# Substitutions in a minibinder against an ASCH domain-containing protein

The target was an ASCH domain-containing protein from Euryarchaeota.

Target sequence: MMTEKKKGLIVREPYATLIVEGEKVWEIRKSRTKIRGEVLIISNGKAIGKAELVDVLGPFSPEELAEHFDKHRAEPEFLKEYSNGKPLYAWVFKNAEKFEKPKEVEMAKGVQIWANVVLKD

Starting binder sequence: MKSLAYKFALMIRMARKRFGNNPEVFREVYKYFRENRERFKKMTEEEAKEEIEKFLKELEKKLQ

The predicted pose of the binder on its target:
């Protein structure tokens, strides 16, 4: 297999770790996405696991999301600041799997949300 | 005075600098910050840096 590009979702810590461990099933973002299916979870330039993006819910206010802390694991104050008065959306994950060790990837520099990545074996 | 989110992001950056990209450390940072968020709300940025340094030094001893 010469090269295979996969979708990678760039996530900040500690939330990337919480996703691959299955503790965070909602990733909160400022927009919807049409992307579905398996994605790699990218933390600090490495793939630390994978999860399946199955749904996008919303719009939500930060106050509404406070009722769902067990799903997104973000402090209400963080969501209020992040939203800056605009609606938020929950990207819903399932089937999370943490890799035994972070995997090296090739991806474009400067990407902030979605990356097309090639795993290095 | 810096926001609670700013102080949390600072703690994550300082933890990564000291320990690298270590999932166990990030879980411990998350737990500690949640347990102490009311104290952090009242801190100046400089006070938060000192508190974070203290916590990370103790965490390093715990992890050996």
């Amino acid at each position: 297999m010469m090269t295979e590009k996969k979708k990678g979702l760039i996530v900040r810590e500690p939330y990337a770790t919480l996703i691959v461990e299955g503790e965070k099933v909602w990733e909160i973002r400022k927009s919807r996405t049409k992307i579905r299916g398996e994605v790699l979870i990218i933390s600090n330039g490495k793939a630390i696991g994978k999860a399946e993006l199955v749904d996008v819910l919303g719009p939500f206010s930060p106050e509404e999301l406070a009722e769902h802390f067990d799903k997104h694991r973000a402090e209400p104050e963080f969501l209020k600041e992040y939203s800056n008065g605009k609606p938020l959306y929950a990207w819903v994950f399932k089937n999370a799997e943490k890799f035994e060790k972070p995997k090296e990837v090739e991806m474009a520099k400067g990407v902030q949300i979605w990356a097309n990545v090639v795993l290095k074996d | 005075m810096k926001s609670l989110a700013y102080k949390f992001a600072l703690m994550i950056r300082m933890a990564r600098k000291r320990f690298g990209n270590n999932p166990e450390v990030f879980r411990e940072v998350y737990k500690y910050f949640r347990e102490n968020r009311e104290r952090f709300k009242k801190m100046t940025e400089e006070e938060a840096k000192e508190e974070i340094e203290k916590f990370l030094k103790e965490l390093e001893k715990k992890l050996q």

All structures and binding effects described here were predicted by computation, and none was measured in a laboratory.

Mutant 1. Binder Ala9, which had no steady target contact, was changed to Gln, and Arg27, which formed a salt bridge with target Glu21, to Leu. The mutant was expected to be a stronger binder, and both substitutions were carried forward. Leu27 lay against target Thr17 and Leu18, while Gln9 only grazed Arg12 and Glu13. Covering a nonpolar patch plausibly outweighed the salt bridge, although neither substitution was tested alone.

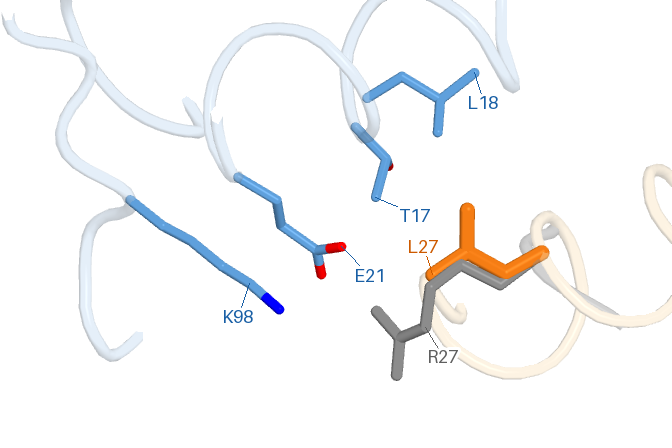
Binder Arg27 to Leu beside target Thr17, Leu18 and Glu21, with the old side chain gray, the new one orange and target residues blue. In every panel, a dashed line is a polar contact in that particular model; the description keeps to bonds found in a majority of the models.

Mutant 2. Binder Arg16, at the fringe of target Glu13 and Asn44, became Gln, and Leu27, on target Thr17 and Leu18, reverted to Arg. Relative to the best design so far, this was predicted to be very harmful. Gln16 met target Glu13, Arg27 paired with target Glu23, and binder Asn21 lost target Asn44. Giving up the leucine's nonpolar packing was a likely contributor.

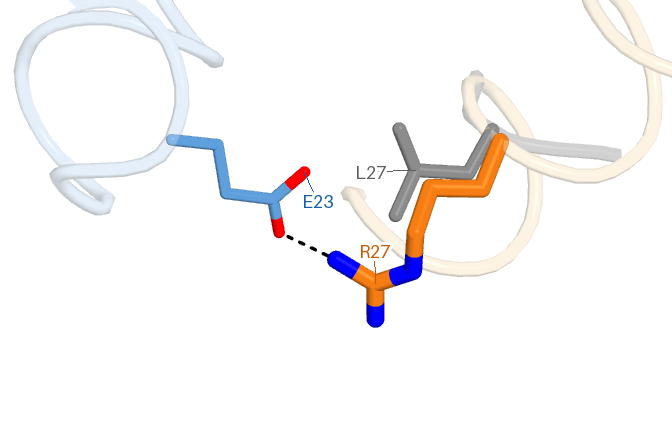
Binder Leu27 to Arg near target Glu23, with the earlier binder superimposed on the new pose.

Mutant 3. The binder substitutions were Ile12 to Ala, Tyr30 to Phe and Arg34 to Tyr. On the target, Ile12 had touched Glu13 and Pro14; Tyr30 had covered Pro14 and Leu18 and hydrogen-bonded to the Arg73 backbone; Arg34 had contacted Phe69 and paired with Glu75. A much weaker binder was expected. No reliable complex emerged, possibly because packing and polar bonds were removed together.

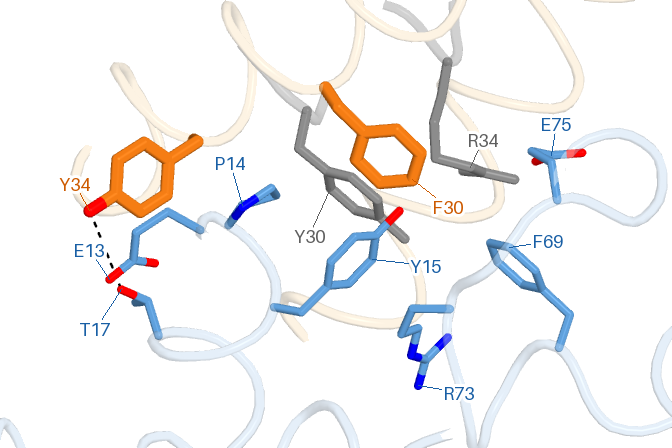
Binder Tyr30 to Phe and Arg34 to Tyr, with target Pro14, Phe69, Arg73 and Glu75.

Mutant 4. Binder Ile12, on target Glu13 and Pro14, and Asn21, a loop residue hydrogen-bonded to target Asn44, both became Phe. The pair was predicted to be harmful. Phe12 kept the same partners, Phe21 reached target Ile48 and Pro102, and binder Phe26 lost target Pro14. The larger ring at position 12 may have crowded the packing around that proline.

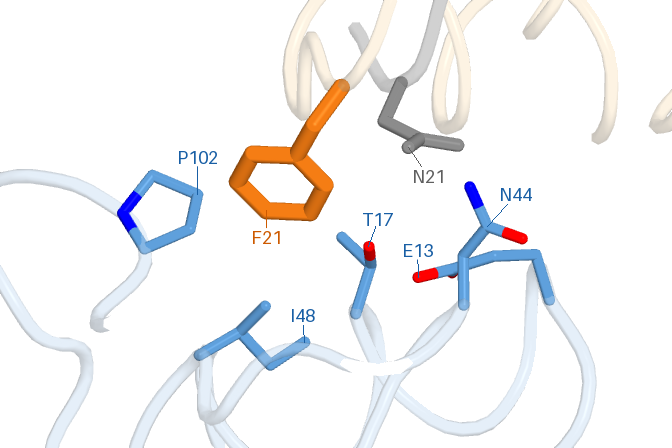
Binder Asn21 to Phe, with target Asn44, Ile48 and Pro102.

Mutant 5. In the binder's second helix, Phe26 was changed to Thr and Tyr30 to Leu. Both rings had rested on target Pro14, and Tyr30 had also bonded to the Arg73 backbone. This mutant was expected to be a far weaker binder. Thr26 contacted target Pro14 and Leu18, but Leu30 made only glancing contacts, and several first-helix contacts disappeared. The smaller side chains probably filled this surface poorly.

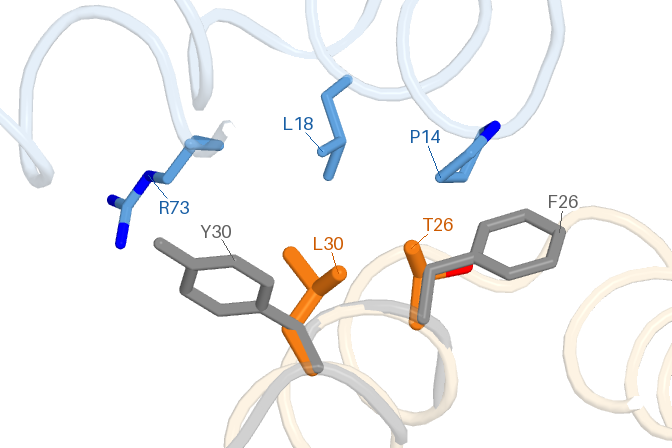
Binder Phe26 to Thr and Tyr30 to Leu near target Pro14, Leu18 and Arg73, with the earlier binder superimposed on the new pose.

Mutant 6. Binder Asn21 became Gln, Phe33 became Gln and Arg37 became Leu. Their respective target partners had been Asn44, Phe78 and, through a salt bridge, Glu75. The combination was predicted to be very harmful. The binder could not be placed with confidence, so no contacts were available to show which substitution mattered most.

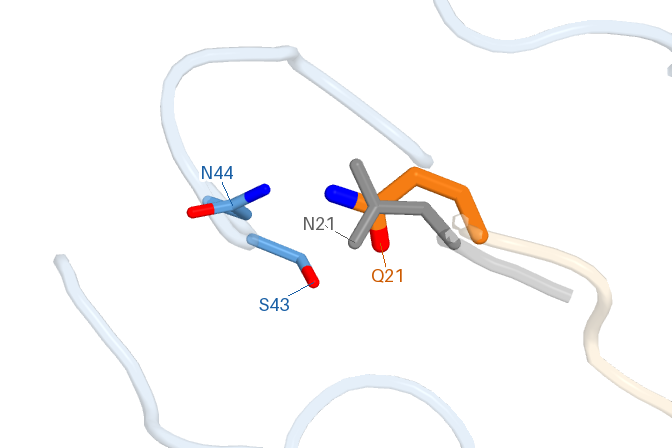
Binder Asn21 to Gln near target Ser43 and Asn44, with the mutant superimposed on the earlier pose.

Mutant 7. The binder received Arg16 to His, Leu27 to Gly and Arg34 to Leu. On the target, Arg16 had brushed Glu13 and Asn44, Leu27 had covered Thr17 and Leu18, and Arg34 had engaged Phe69 and Glu75. The result was expected to be a much weaker binder. Its position on the target was uncertain. Glycine offers no side chain and tends to destabilize helices, which may have compounded the loss of Arg34.

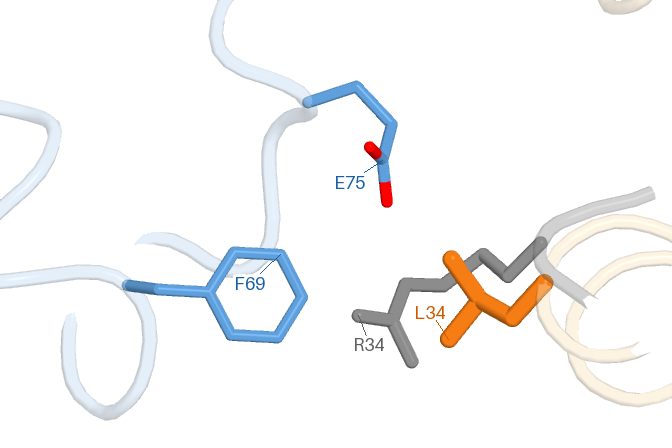
Binder Arg34 to Leu, with target Phe69 and Glu75.

Mutant 8. Binder Arg16, lightly touching target Glu13 and Asn44, became Glu, and Asn21, bonded to Asn44, became Phe. The pair was predicted to be harmless but offered no gain and was not kept. Glu16 took up a hydrogen bond to target Asn44, while Phe21 again lay on Ile48 and Pro102. This suggested that Phe12 had been the liability in mutant 4.

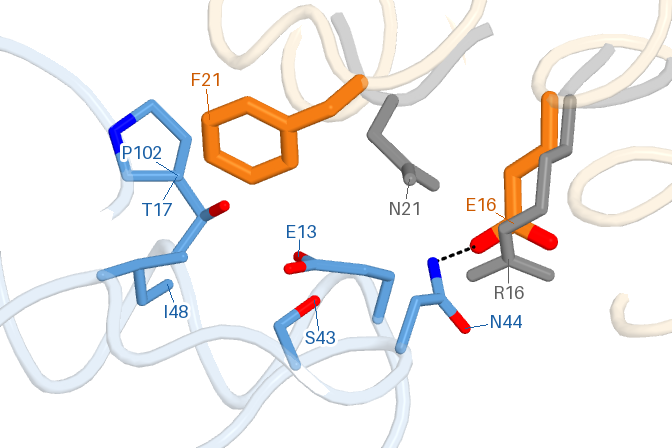
Binder Arg16 to Glu and Asn21 to Phe, with target Asn44, Ile48 and Pro102.

Mutant 9. Binder Ala5 was changed to Lys, Phe8 to Met and Tyr30 to Glu. Ala5 had touched target Phe78; Phe8, target Pro14, Tyr15 and Phe78; and Tyr30, target Pro14, Leu18 and Arg73. Predicted binding was about unchanged, and the set was not adopted. Much of the packing survived, and Glu30 formed a salt bridge with target Arg73. That perhaps offset the lost bonds from binder Ser3 and Arg34 to target Glu81 and Glu75.

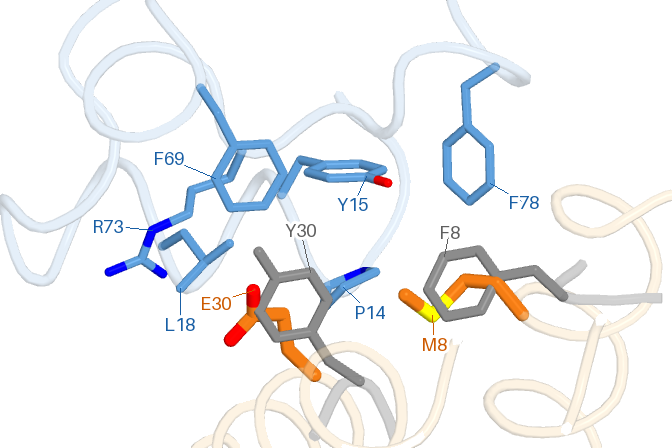
Binder Phe8 to Met and Tyr30 to Glu, with target Pro14, Tyr15, Arg73 and Phe78.

Mutant 10. Binder Leu4, against target Glu77 and Phe78, became Phe, and Asn21, bonded to target Asn44, became Leu. Together they were predicted to be very harmful. No dependable binding arrangement was found. Since position 21 had accepted a nonpolar residue in mutant 8, extra bulk at position 4 was a possible cause.

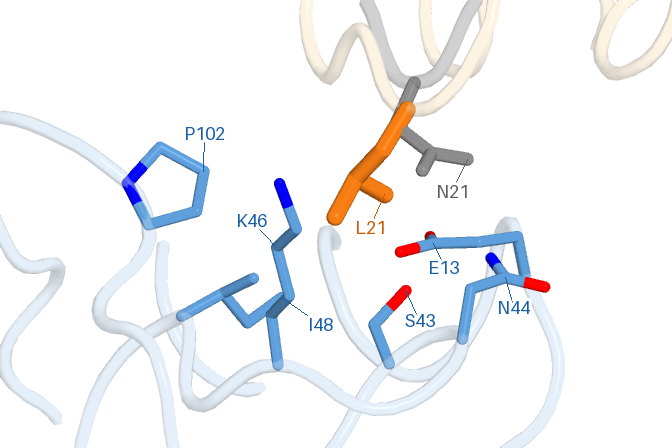
Binder Asn21 to Leu, with target Ser43, Asn44, Ile48 and Pro102.

Mutant 11. Binder Phe26, which lay against target Glu13 and Pro14, was changed to Tyr. This single substitution was predicted to be helpful and joined the best design so far. The ring kept both contacts and added a hydrogen bond to target Asn44, while binder Asn21 gained hydrogen bonds to target Ser43. The hydroxyl apparently reached a polar partner without sacrificing packing.

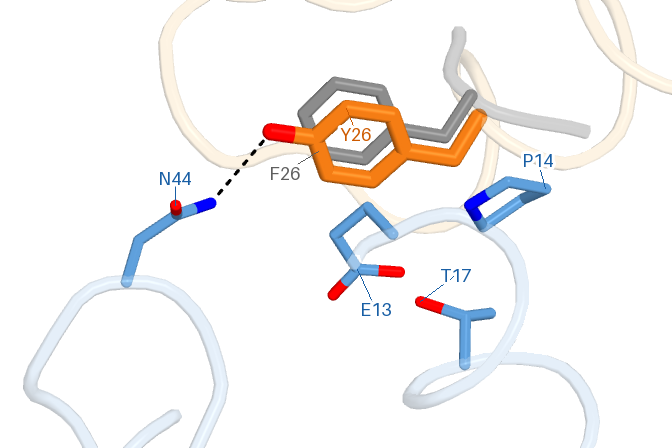
Binder Phe26 to Tyr, with target Glu13, Pro14, Thr17 and Asn44.

Mutant 12. The binder substitutions were Pro23 to Thr, Tyr30 to Phe and Phe33 to Trp. Pro23 and Phe33 had skimmed target Thr17 and Phe78, respectively, and Tyr30 had held target Pro14, Leu18 and Arg73. The set was predicted to be harmless, without benefit, and was not retained. Thr23 settled on target Thr17, Phe30 contacted Leu18 and Arg73, and Trp33 grazed Glu75. The Tyr30 hydrogen bond thus seemed dispensable in this setting.

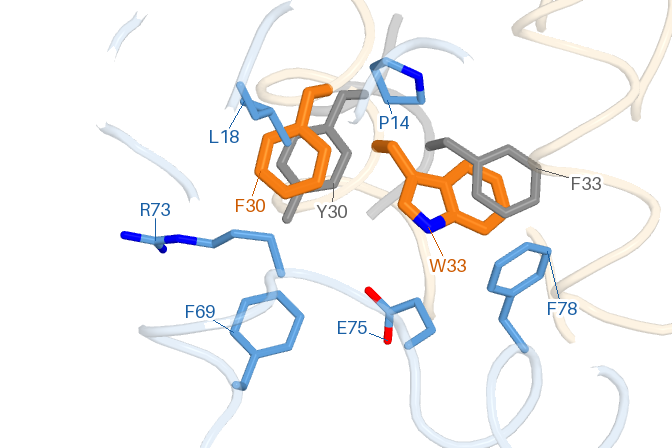
Binder Tyr30 to Phe and Phe33 to Trp, with target Leu18, Arg73, Glu75 and Phe78.

Mutant 13. Binder Arg16 became Ile, Tyr26 became Arg and Arg37 became Asp. In the best design so far, the first two hydrogen-bonded to target Asn44, and Arg37 paired with target Glu75. A far weaker binder was expected. The complex could not be modelled reliably, but loss of the Tyr26 ring and repulsion between Asp37 and target Glu75 were both plausible causes.

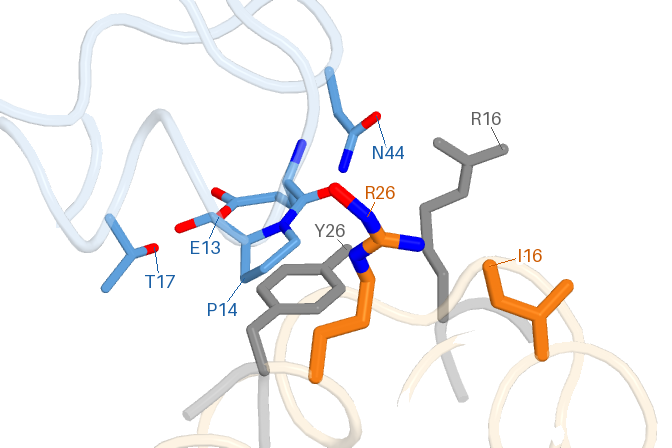
Binder Arg16 to Ile and Tyr26 to Arg, with target Glu13, Pro14 and Asn44.

Mutant 14. Binder Ile12, on target Glu13 and Pro14, was changed to His, and Pro23, just reaching target Thr17, to Tyr. These substitutions were predicted to be very harmful. No trustworthy placement resulted. As in mutants 3 and 4, replacing Ile12 may have disturbed a close nonpolar fit against target Pro14.

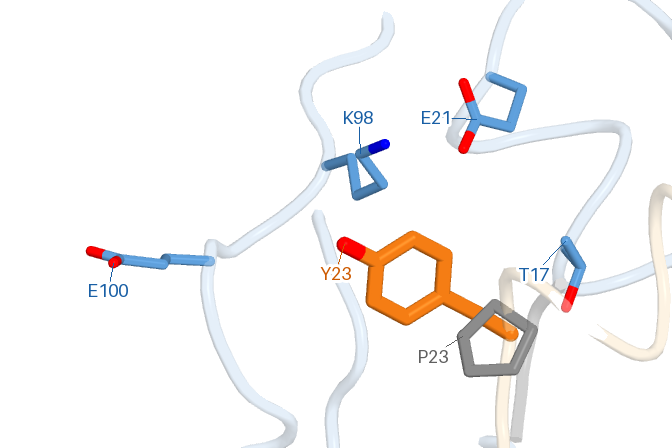
Binder Pro23 to Tyr, with target Thr17, Glu21, Lys98 and Glu100.

Mutant 15. Binder Tyr30, on target Pro14, Leu18 and Arg73, became His, and Arg34, on target Phe69 and Glu75, became Met. The mutant was expected to be a weaker binder. His30 preserved the backbone hydrogen bond, whereas Met34 touched target Glu75 and Phe78 without a salt bridge. Binder Asn21 also lost its bonds to target Ser43. Unlike in mutant 9, no new charge pair formed, which may explain the cost.

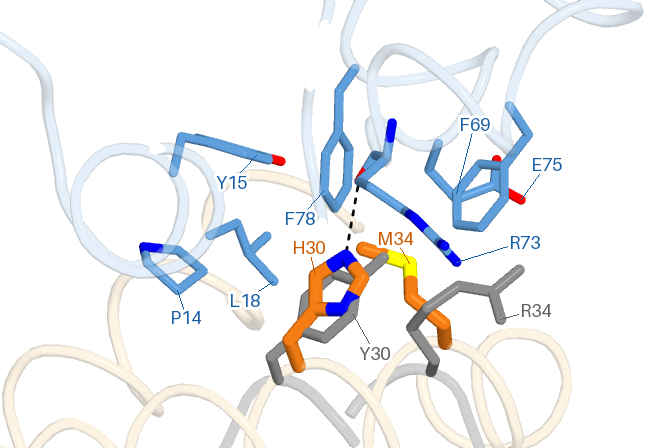
Binder Tyr30 to His and Arg34 to Met, with target Pro14, Phe69, Arg73 and Glu75.

Mutant 16. Binder Ser3, hydrogen-bonded to target Glu81, became Arg, and Leu4, on target Phe78, became Tyr. The effect was predicted to be very harmful. Arg3 scarcely reached Glu81, Tyr4 lay on target Glu75 and Glu77, and binder Ala5 and Phe8 both lost Phe78. Consistent with mutant 10, a ring at position 4 may have displaced the first helix.

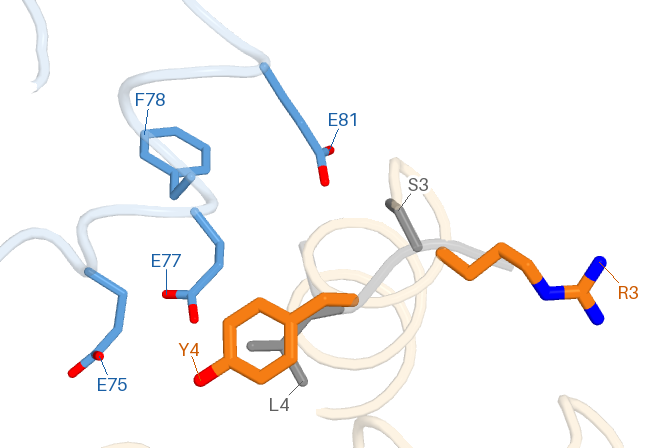
Binder Ser3 to Arg and Leu4 to Tyr, with target Glu75, Glu77, Phe78 and Glu81.

Mutant 17. The binder received Ala5 to Met, Asn21 to Phe and Pro23 to Tyr. On the target, Ala5 had touched Phe78, Asn21 had bonded to Ser43 and Asn44, and Pro23 had brushed Thr17. This mutant was expected to be a stronger binder, and all three substitutions were kept. Met5 spanned target Phe78 and Glu81, and Phe21 covered Ile48 and Pro102. Tyr23 lay against target Thr17, Ile48 and Lys98 and hydrogen-bonded to the Ile48 and Phe99 backbones. The broader interface probably outweighed the hydrogen bonds lost by binder residues 21 and 26, although no substitution could be credited alone.

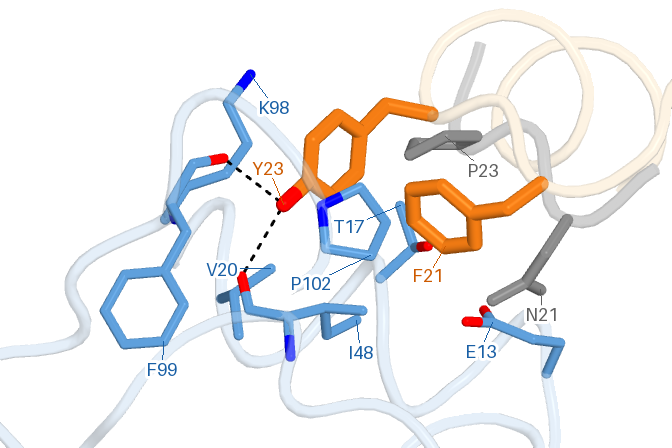
Binder Asn21 to Phe and Pro23 to Tyr, with target Thr17, Ile48, Lys98, Phe99 and Pro102.

Mutant 17 was the best design overall and was expected to be a much stronger binder than the starting design. It carried Ala5 to Met, Ala9 to Gln, Asn21 to Phe, Pro23 to Tyr, Phe26 to Tyr and Arg27 to Leu.

Final binder sequence: MKSLMYKFQLMIRMARKRFGFNYEVYLEVYKYFRENRERFKKMTEEEAKEEIEKFLKELEKKLQ

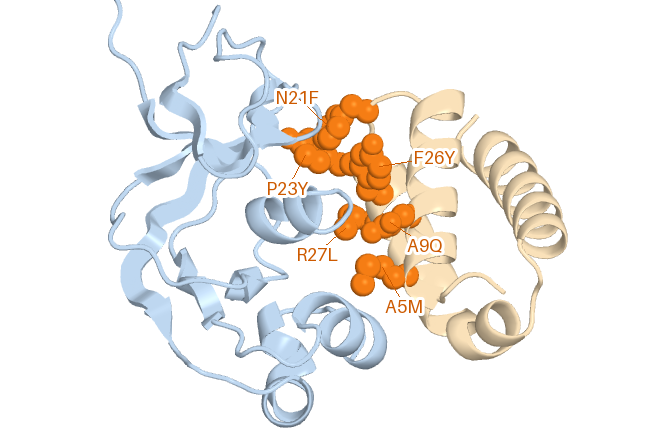
The final complex, with the target pale blue, the binder pale orange and side chains that differ from the start as orange spheres.

The predictions favored a largely nonpolar core over target Pro14, Thr17 and Leu18, supplied by binder Phe8, Ile12, Tyr26, Leu27 and Tyr30. Only Tyr26 had its benefit isolated. On one side, they favored aromatic residues at binder positions 21 and 23, reaching target Ile48 and Pro102, with a hydroxyl at 23 for the target backbone. On the other, they favored binder Leu4 and Met5 against target Phe78, with Arg34 and Arg37 facing acidic target Glu75. Binder position 30 allowed some variety, accepting Phe or Glu in particular combinations.

The predictions argued against replacing binder Ile12, placing a ring at position 4, removing the ring at 26, putting Arg or Gly at 27, or giving up Arg34 or Arg37. Each of these cautions was inferred from mutants carrying more than one substitution.